# Fitting an antibody Fv to SypF

The target is SypF, a signal transduction histidine kinase from Vibrio ishigakensis; the sequence used here may represent a single domain. The site is a mostly helical surface with a few adjoining loop residues.

Target sequence: MIKHRLMNMIQQDEPPKDSSSESNKERAHMSDSLIDTQVLDQMVADTSAEVLPMLIDAFLEESATRMSEIESALTTQDVKLLEFESHTLGSTALAMGARSLGNLSRAVEAHCINGQLEQAFSKGANLPPLLIQTRDALEEHKNSL

Starting Fv: VH: QVQLVQSGAEVKKPGSSVKVSCKASGGTDDNNRYSWVRQAPGQGLEWMGWINAEFGFSNYAQKFQGRVIITADESSNTAYMELNSLKSEDTAVYYCAKDGIFPDFSSGNPIVLNADIWGQGTMVTVSS VL: DIVLTQTPLSLPVSLGDQASISCRSSQSLLQSNGNNNLHWYLQKPGQSPKLLIYKVSNRFSGVPDRFSGSGSGTDFTLKISRVEAEDLGVYFCSQTVLTGDITFGAGTKLELK

Computed backbone of the complex, before any changes:
Amino acid sequence: MIKHRLMNMIQQDEPPKDSSSESNKERAHMSDSLIDTQVLDQMVADTSAEVLPMLIDAFLEESATRMSEIESALTTQDVKLLEFESHTLGSTALAMGARSLGNLSRAVEAHCINGQLEQAFSKGANLPPLLIQTRDALEEHKNSL
Amino acid sequence: QVQLVQSGAEVKKPGSSVKVSCKASGGTDDNNRYSWVRQAPGQGLEWMGWINAEFGFSNYAQKFQGRVIITADESSNTAYMELNSLKSEDTAVYYCAKDGIFPDFSSGNPIVLNADIWGQGTMVTVSS
Amino acid sequence: DIVLTQTPLSLPVSLGDQASISCRSSQSLLQSNGNNNLHWYLQKPGQSPKLLIYKVSNRFSGVPDRFSGSGSGTDFTLKISRVEAEDLGVYFCSQTVLTGDITFGAGTKLELK
């Protein structure tokens, strides 16, 4: 049920994009806000407050597998695995308001699809540290509910 | 070729803050990750953290967590390092470096996670 | 946290000597693919560090073939087959992990006797 709801949210229209007017002066300050809580607030408004902690838990559980597979793809240079995992992670990250993680995952996926292997692996190496930080931010947000 | 030019030397009092800039120029690359590394006089190299300017996130060494703020302005290709609550042991040369992965498919093992482009260094002296 | 221990901390040489510098890691750096992300830098007096060797044994562009690296797991070695004046300075080993953290050894100063 929880995984089903998360997958349904991935297939719906993406949340409104973060405003680009904020990015050029305070980009590093925005990195301390890895989670767009407006996306999470909208999710609660569209469903219920009790659904959000369950969706965060589902993301935490699923993304542990994604991290393991991404690390394997990076160390073995498996471009097809990197493409698949980046696609999956990108969709789930954006649905949870994790814009930096989602945007990085999309960029890595695009490099894989376009055969740009050096860029795919170069950018892809940033996925594990960003995923770790994103997971921590979501867990902290859940604990504050 | 990309070059990193840092701001000039600074003399600071204990308890104050310093902000060092690092401007990238002279080329284009997709590597927007900037590391900051310091070296106290006569001592070794100490990694402080990095920022990925393209995707807006930072990774700090535990020793500096809570005292260092690493930022970037993508429009000006400039990274910044701010160190707060300065002490005399913070006297050092502060380097920025382009940090990232440099695939080398010719070796069959393409991943290199260290910087090969460094700024000239910025001396920060903390004295009363 | 990973600690890199370099020995010796000071290595006096004559020009033309062979030099050998050791780097030992507190944890194995061997990845499942057989790689070790262990790198070597040279810092000449008054200059910023420069990359010499990446992933244990790969010479960076423009690095003379008198430099060679070897090792695996926890023990790594940089060798200079014939020391020249331009090789004097401080040598650092460095490692990176997939979580993004970077570690340096304390350095080995290669200096004239």
């Amino acid at each position: 049920m929880i995984k089903h709801r998360l997958m349904n949210m991935i297939q719906q229209d993406e949340p409104p994009k973060d405003s680009s007017s904020e990015s050029n002066k305070e980009r590093a300050h925005m990195s301390d806000s890895l989670i767009d809580t407006q996306v999470l607030d909208q999710m609660v408004a569209d469903t219920s407050a009790e659904v959000l902690p369950m969706l965060i838990d589902a993301f935490l559980e699923e993304s542990a597998t994604r991290m393991s597979e991404i690390e394997s793809a990076l160390t073995t240079q498996d471009v097809k695995l990197l493409e698949f995992e980046s696609h999956t992670l990108g969709s789930t990250a954006l649905a949870m308001g994790a814009r930096s993680l989602g945007n990085l995952s999309r960029a890595v996926e695009a490099h894989c699809i376009n055969g740009q292997l050096e860029q795919a692996f170069s950018k892809g190496a940033n996925l594990p540290p960003l995923l770790i930080q994103t997971r921590d931010a979501l867990e902290e947000h859940k604990n504050s509910l | 070729q990309v070059q990193l030019v840092q701001s000039g030397a600074e003399v600071k009092k204990p308890g104050s803050s310093v902000k060092v800039s690092c401007k990238a120029s002279g080329g284009t690359d997709d590597n927007n990750r900037y590391s900051w590394v310091r070296q106290a006089p006569g001592q070794g190299l100490e990694w402080m953290g990095w920022i990925n300017a393209e995707f807006g996130f930072s990774n700090y060494a535990q020793k500096f967590q809570g005292r260092v703020i690493i930022t970037a302005d993508e429009s000006s290709n400039t990274a910044y390092m701010e160190l707060n609550s300065l002490k005399s042991e913070d006297t050092a040369v502060y380097y920025c470096a382009k940090d990232g992965i440099f695939p080398d498919f010719s070796s069959g093992n393409p991943i290199v996670l260290n910087a090969d482009i460094w700024g000239q260094g910025t001396m920060v002296t903390v004295s009363s | 946290d990973i600690v890199l221990t370099q020995t010796p901390l000071s290595l006096p040489v004559s020009l033309g000597d062979q030099a050998s510098i050791s780097c030992r890691s507190s944890q194995s750096l061997l990845q499942s693919n057989g790689n070790n992300n262990l790198h070597w830098y040279l810092q000449k007096p008054g200059q910023s560090p420069k990359l010499l060797i990446y992933k244990v044994s790969n010479r960076f562009s423009g690095v003379p073939d008198r430099f060679s690296g070897s090792g695996s797991g926890t023990d790594f070695t940089l060798k200079i087959s014939r020391v020249e004046a331009e090789d004097l300075g401080v040598y650092f080993c460095s490692q990176t992990v997939l979580t993004g953290d970077i570690t340096f050894g304390a350095g080995t100063k290669l200096e004239l006797k």

All structures and all gains, losses and ties described here are computed, not measured. Binder residues are labelled HC (heavy chain) or LC (light chain), and residues without a chain label belong to SypF. Numbering runs sequentially along each chain, following no antibody scheme.

Initially, CDR-H2 lies against L104, K123 and N126, CDR-H3 reaches Q77 and E118, and CDR-L1 meets T75. Each candidate is built on the template, the best design so far.

## CDR-H3 and CDR-H2

The first candidate combines HC P110→R with LC G100→L. The proline rests against Q77, while the glycine has no lasting contact with SypF. In this variant, the binder's predicted hold on the target is far weaker, and the template stays. No reliable bound arrangement emerges, so neither edit can be singled out.

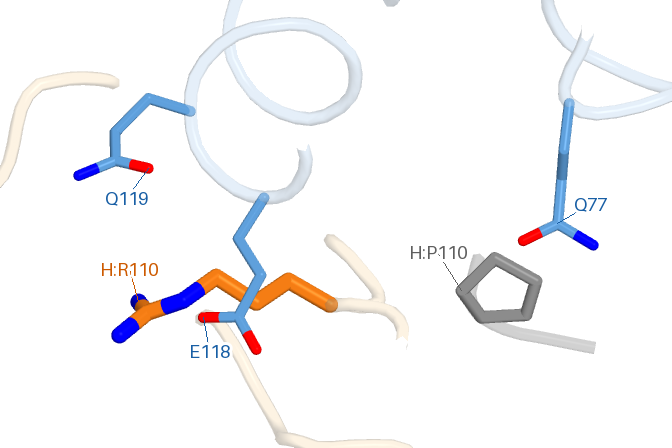
HC P110→R is overlaid on the template's pose near Q77, E118 and Q119, with the old side chain gray, the new one orange and target residues blue. Throughout, dashed lines are the polar contacts of just the one model drawn; a bond that most other predictions lack is treated as absent in the text.

The next candidate pairs HC S58→R with HC G108→K. The serine hydrogen-bonds to Q133 through its backbone, and the glycine grazes Q77. Swapping in these residues is expected to leave a much weaker binder, so both are dropped. The complex cannot be modelled with confidence; two long, positive side chains may be hard to accommodate where small residues sat.

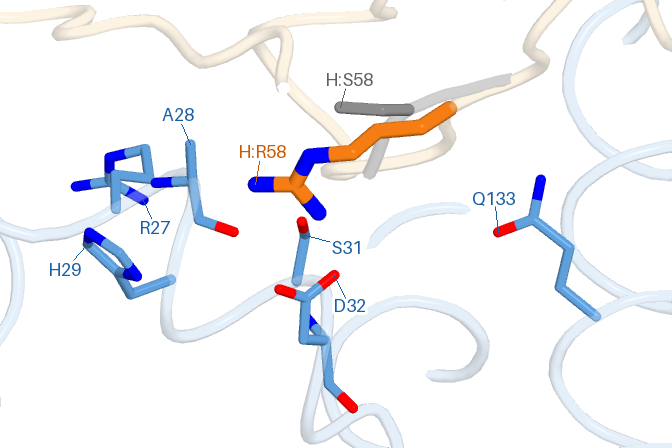
HC S58→R is overlaid on the template's pose near the target's R27, S31, D32 and Q133.

Three edits come together in HC G56→I, HC F102→L and HC D116→N. Of the old residues, only the glycine engages SypF steadily, through a hydrogen bond between its backbone and that of S31. In short, the prediction is better binding, and this candidate becomes the template.

The Fv shifts, and HC I56 packs against R27 and M30. HC R33 gains a hydrogen bond to the A125 backbone and HC S107 gains one to Q77, while HC I101 loses its bond to S122. The added nonpolar packing may help, but so may indirect effects of the two CDR-H3 edits.

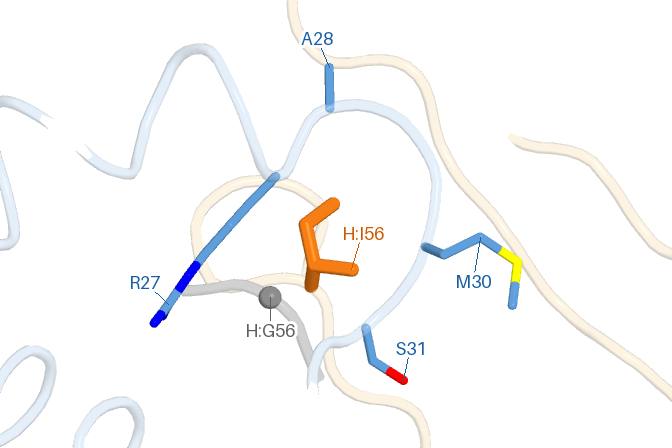
HC G56→I appears with the target's R27, A28, M30 and S31.

On this template, HC P110→R and LC G100→L are joined by LC Q31→D. The proline now makes a backbone hydrogen bond to Q77 and lies against L117, E118 and F121. The glutamine touches T75, and the glycine has no steady partner. There is reason to expect far weaker binding, and the edits are set aside. With no dependable pose to inspect, loss of the proline's packing is only a possible cause.

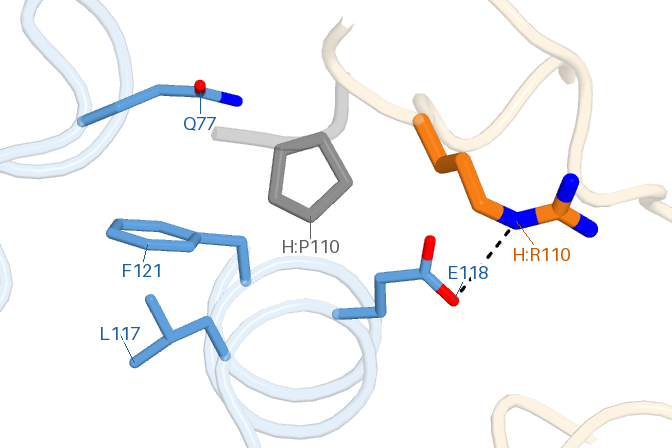
HC P110→R is shown beside Q77, L117, E118 and F121.

A related candidate carries HC P110→R, HC L113→I and LC Q31→D. The proline and glutamine have the contacts just described, while the leucine makes none consistently. The modelled hold on SypF is again far weaker, and the template stands. The Fv's placement is uncertain. Suspicion falls on the recurring arginine, although it has not been tested alone.

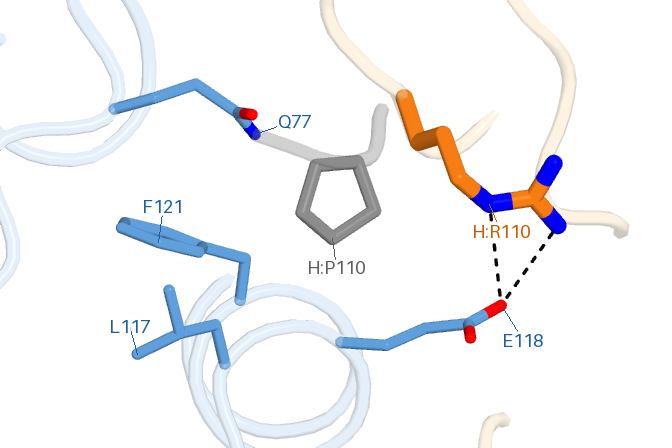
Target residues Q77, L117, E118 and F121 are drawn around HC P110→R.

Next come HC F55→L and HC S107→Y, replacing a ring that touches L104 and a serine that hydrogen-bonds to Q77. The swap is predicted to leave a much weaker binder and is not kept.

HC L55 still meets L104, but HC Y107 only brushes Q77. As the pose moves, HC N109 loses its backbone bond to Q77 and HC P110 leaves F121. A loosened CDR-H3 could explain the decline, as could the smaller side chain at HC position 55.

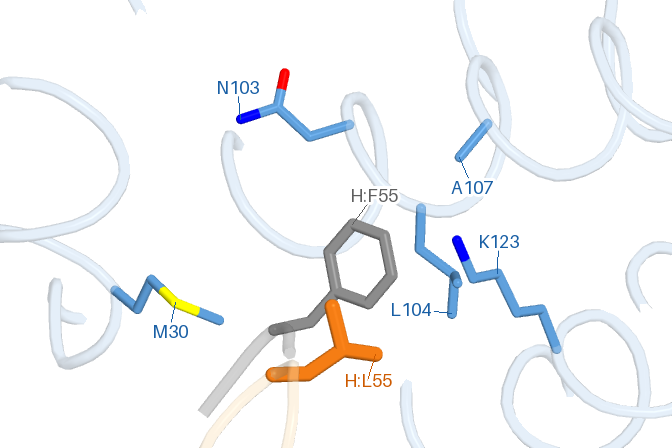
HC F55→L is shown with M30, N103, L104, A107 and K123.

Another candidate couples HC P110→R with HC N114→V. The proline contacts Q77, L117, E118 and F121, whereas the asparagine has no stable target contact. The computed verdict is likely better binding, and both edits enter the template.

In a shifted pose, HC R110 hydrogen-bonds to the T76 backbone and lies along T76 and Q77. HC I111 takes over much of the proline's role, bonding to Q77 through its backbone and packing against E118 and F121. HC S107 and HC N109 give up their bonds to Q77. HC V114 makes no steady contact, but it may let the loop accommodate the arginine. Alternatively, the arginine's earlier companion edits may have been unsuitable in those settings.

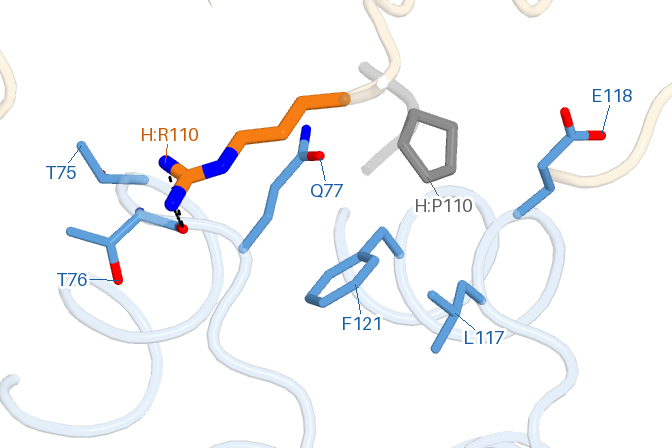
HC P110→R appears among T75, T76, Q77, L117, E118 and F121.

## Along the helix from S122 to Q133

The edits HC N31→D and HC S58→A alter an asparagine that touches S122 and the serine whose backbone bonds to Q133. Binding is expected to be about the same, so the template is retained.

The pose shifts, and HC D31 settles against K123. HC A58 preserves the bond to Q133, which suggests that the serine hydroxyl is dispensable.

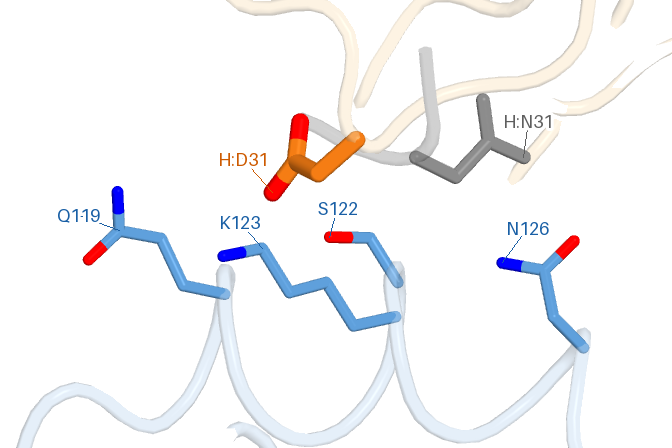
HC N31→D is drawn with Q119, S122, K123 and N126.

The following candidate combines LC N33→G with LC G100→L. The asparagine touches T75 and hydrogen-bonds to its backbone, while LC G100 still lacks a regular partner. In this variant, the predicted hold is stronger, and both edits are carried forward.

LC G33 only skims T76, but LC L100 packs against A125, N126 and P129, and HC D30 reaches Q119. The leucine plausibly covers helix surface that glycine cannot, though its effect is not isolated. Its presence in two earlier losing candidates suggests that any benefit depends on the surrounding loops.

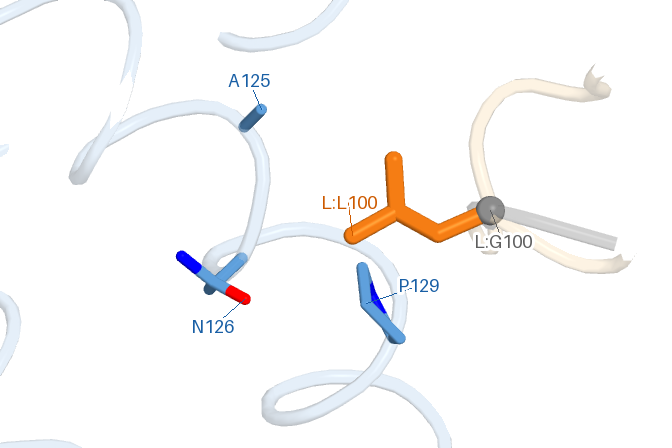
LC G100→L is shown beside A125, N126 and P129.

In CDR-H2, HC E54→R accompanies HC N59→K. The glutamate forms a salt bridge with K123, and the asparagine lightly touches Q133. Swapping in this pair is predicted to give a far weaker binder, and the template is unchanged. No trustworthy pose results. Replacing the salt bridge with repulsion is a likely cause, although the new lysine may contribute.

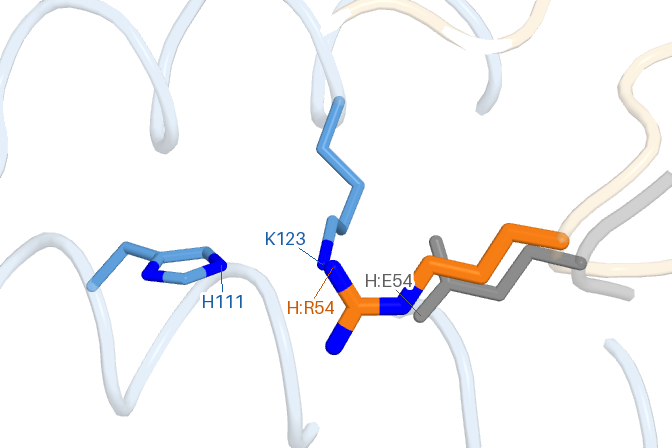
HC E54→R is overlaid on the template's pose near H111 and K123.

## Around T75 and the nonpolar patches

The single edit LC Q31→D replaces the glutamine resting on T75. Put briefly, the prediction is better binding, and the aspartate joins the template.

LC D31 keeps the contact, while hydrogen bonds to T75 appear from LC S32 and the LC G33 backbone. HC R110 also bonds to the T75 backbone. The shorter, acidic side chain seems to act by positioning its neighbours. Its two earlier appearances, on a different template and alongside other edits, did not reveal this benefit.

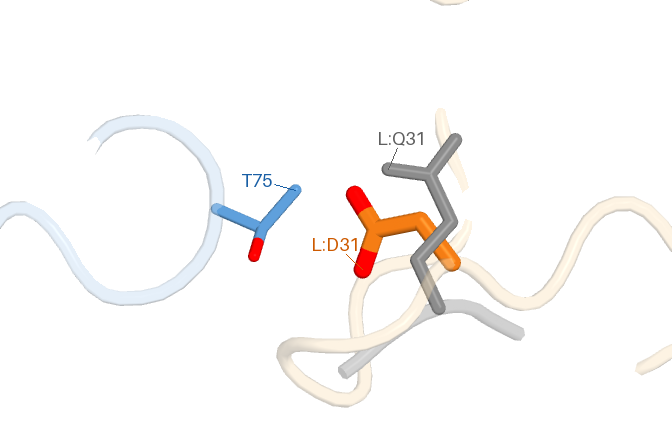
LC Q31→D is shown next to T75.

The next candidate carries HC F55→Y and LC D31→A. The phenylalanine now nestles among N103, L104, A107 and K123, with a backbone bond to S100, and the aspartate touches T75. There is reason to expect weaker binding, so neither edit is kept.

HC Y55 retains only N103 and L104. LC A31 has no steady contact, and LC S32 and HC R110 lose their bonds to T75. Both a poorly fitting hydroxyl and a disrupted polar network may contribute.

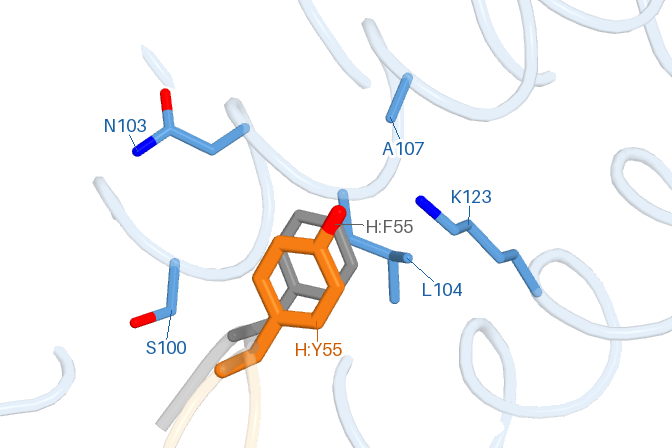
HC F55→Y appears with S100, N103, L104, A107 and K123.

HC F57→H changes only the ring lying against N126 and L130. In this variant, the computed hold is far weaker, and phenylalanine stays. No convincing complex is found, but the smaller, more polar histidine is probably a poor partner for L130.

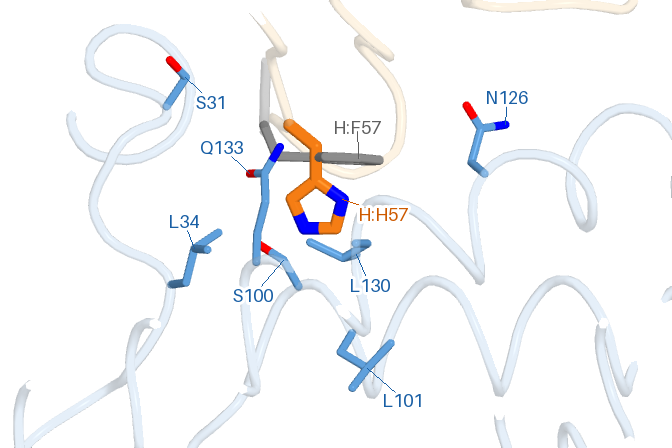
HC F57→H is overlaid on the template's pose near the target's L34, L101, N126, L130 and Q133.

HC I111→L alters the residue that packs against E118 and F121 and bonds to Q77 through its backbone. Swapping in leucine is expected to leave a roughly equal binder, so the template keeps isoleucine. HC L111 retains Q77 and E118 but loses F121, suggesting that this particular contact is not essential.

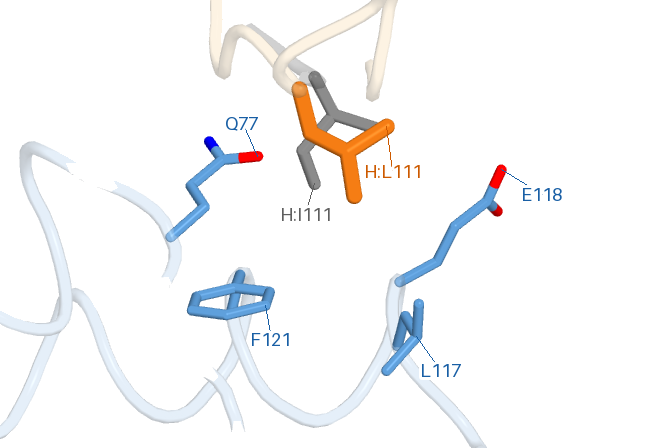
HC I111→L is drawn with Q77, L117, E118 and F121.

## The whole interface

The best design is the template established by LC Q31→D. It also carries G56→I, F102→L, P110→R, N114→V and D116→N in the HC, and N33→G and G100→L in the LC. It is predicted to bind far better than the starting Fv, and its interface is modelled with confidence.

Final Fv: VH: QVQLVQSGAEVKKPGSSVKVSCKASGGTDDNNRYSWVRQAPGQGLEWMGWINAEFIFSNYAQKFQGRVIITADESSNTAYMELNSLKSEDTAVYYCAKDGILPDFSSGNRIVLVANIWGQGTMVTVSS VL: DIVLTQTPLSLPVSLGDQASISCRSSQSLLDSGGNNNLHWYLQKPGQSPKLLIYKVSNRFSGVPDRFSGSGSGTDFTLKISRVEAEDLGVYFCSQTVLTLDITFGAGTKLELK

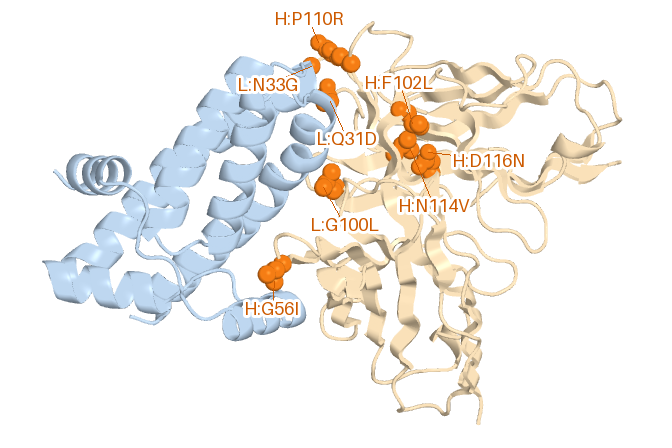
The final complex shows SypF in pale blue and the Fv in pale orange, with side chains that differ from the start as orange spheres.

In CDR-H2, the predictions favor phenylalanines at HC positions 55 and 57, against L104 and L130 respectively, and an acidic HC E54 opposite K123. Nonpolar HC I56, which ends up against the target's S31, and LC L100, beside P129, each belong to a favorable combination.

Around T75 and Q77, the predictions favor a hydrogen-bond network involving the short, acidic LC D31, its small neighbours LC S32 and LC G33, and HC R110. That arginine is favored only in designs that also carry HC V114. HC position 111 accepts isoleucine or leucine, and HC position 58 appears to tolerate serine or alanine; both hydrogen-bond through the backbone.

The clearest edit to avoid is histidine at HC position 57. Combined edits also argue against adding positive charge at HC positions 54, 58, 59 and 108, placing a bulky ring at HC position 107, or replacing HC F55 or LC D31.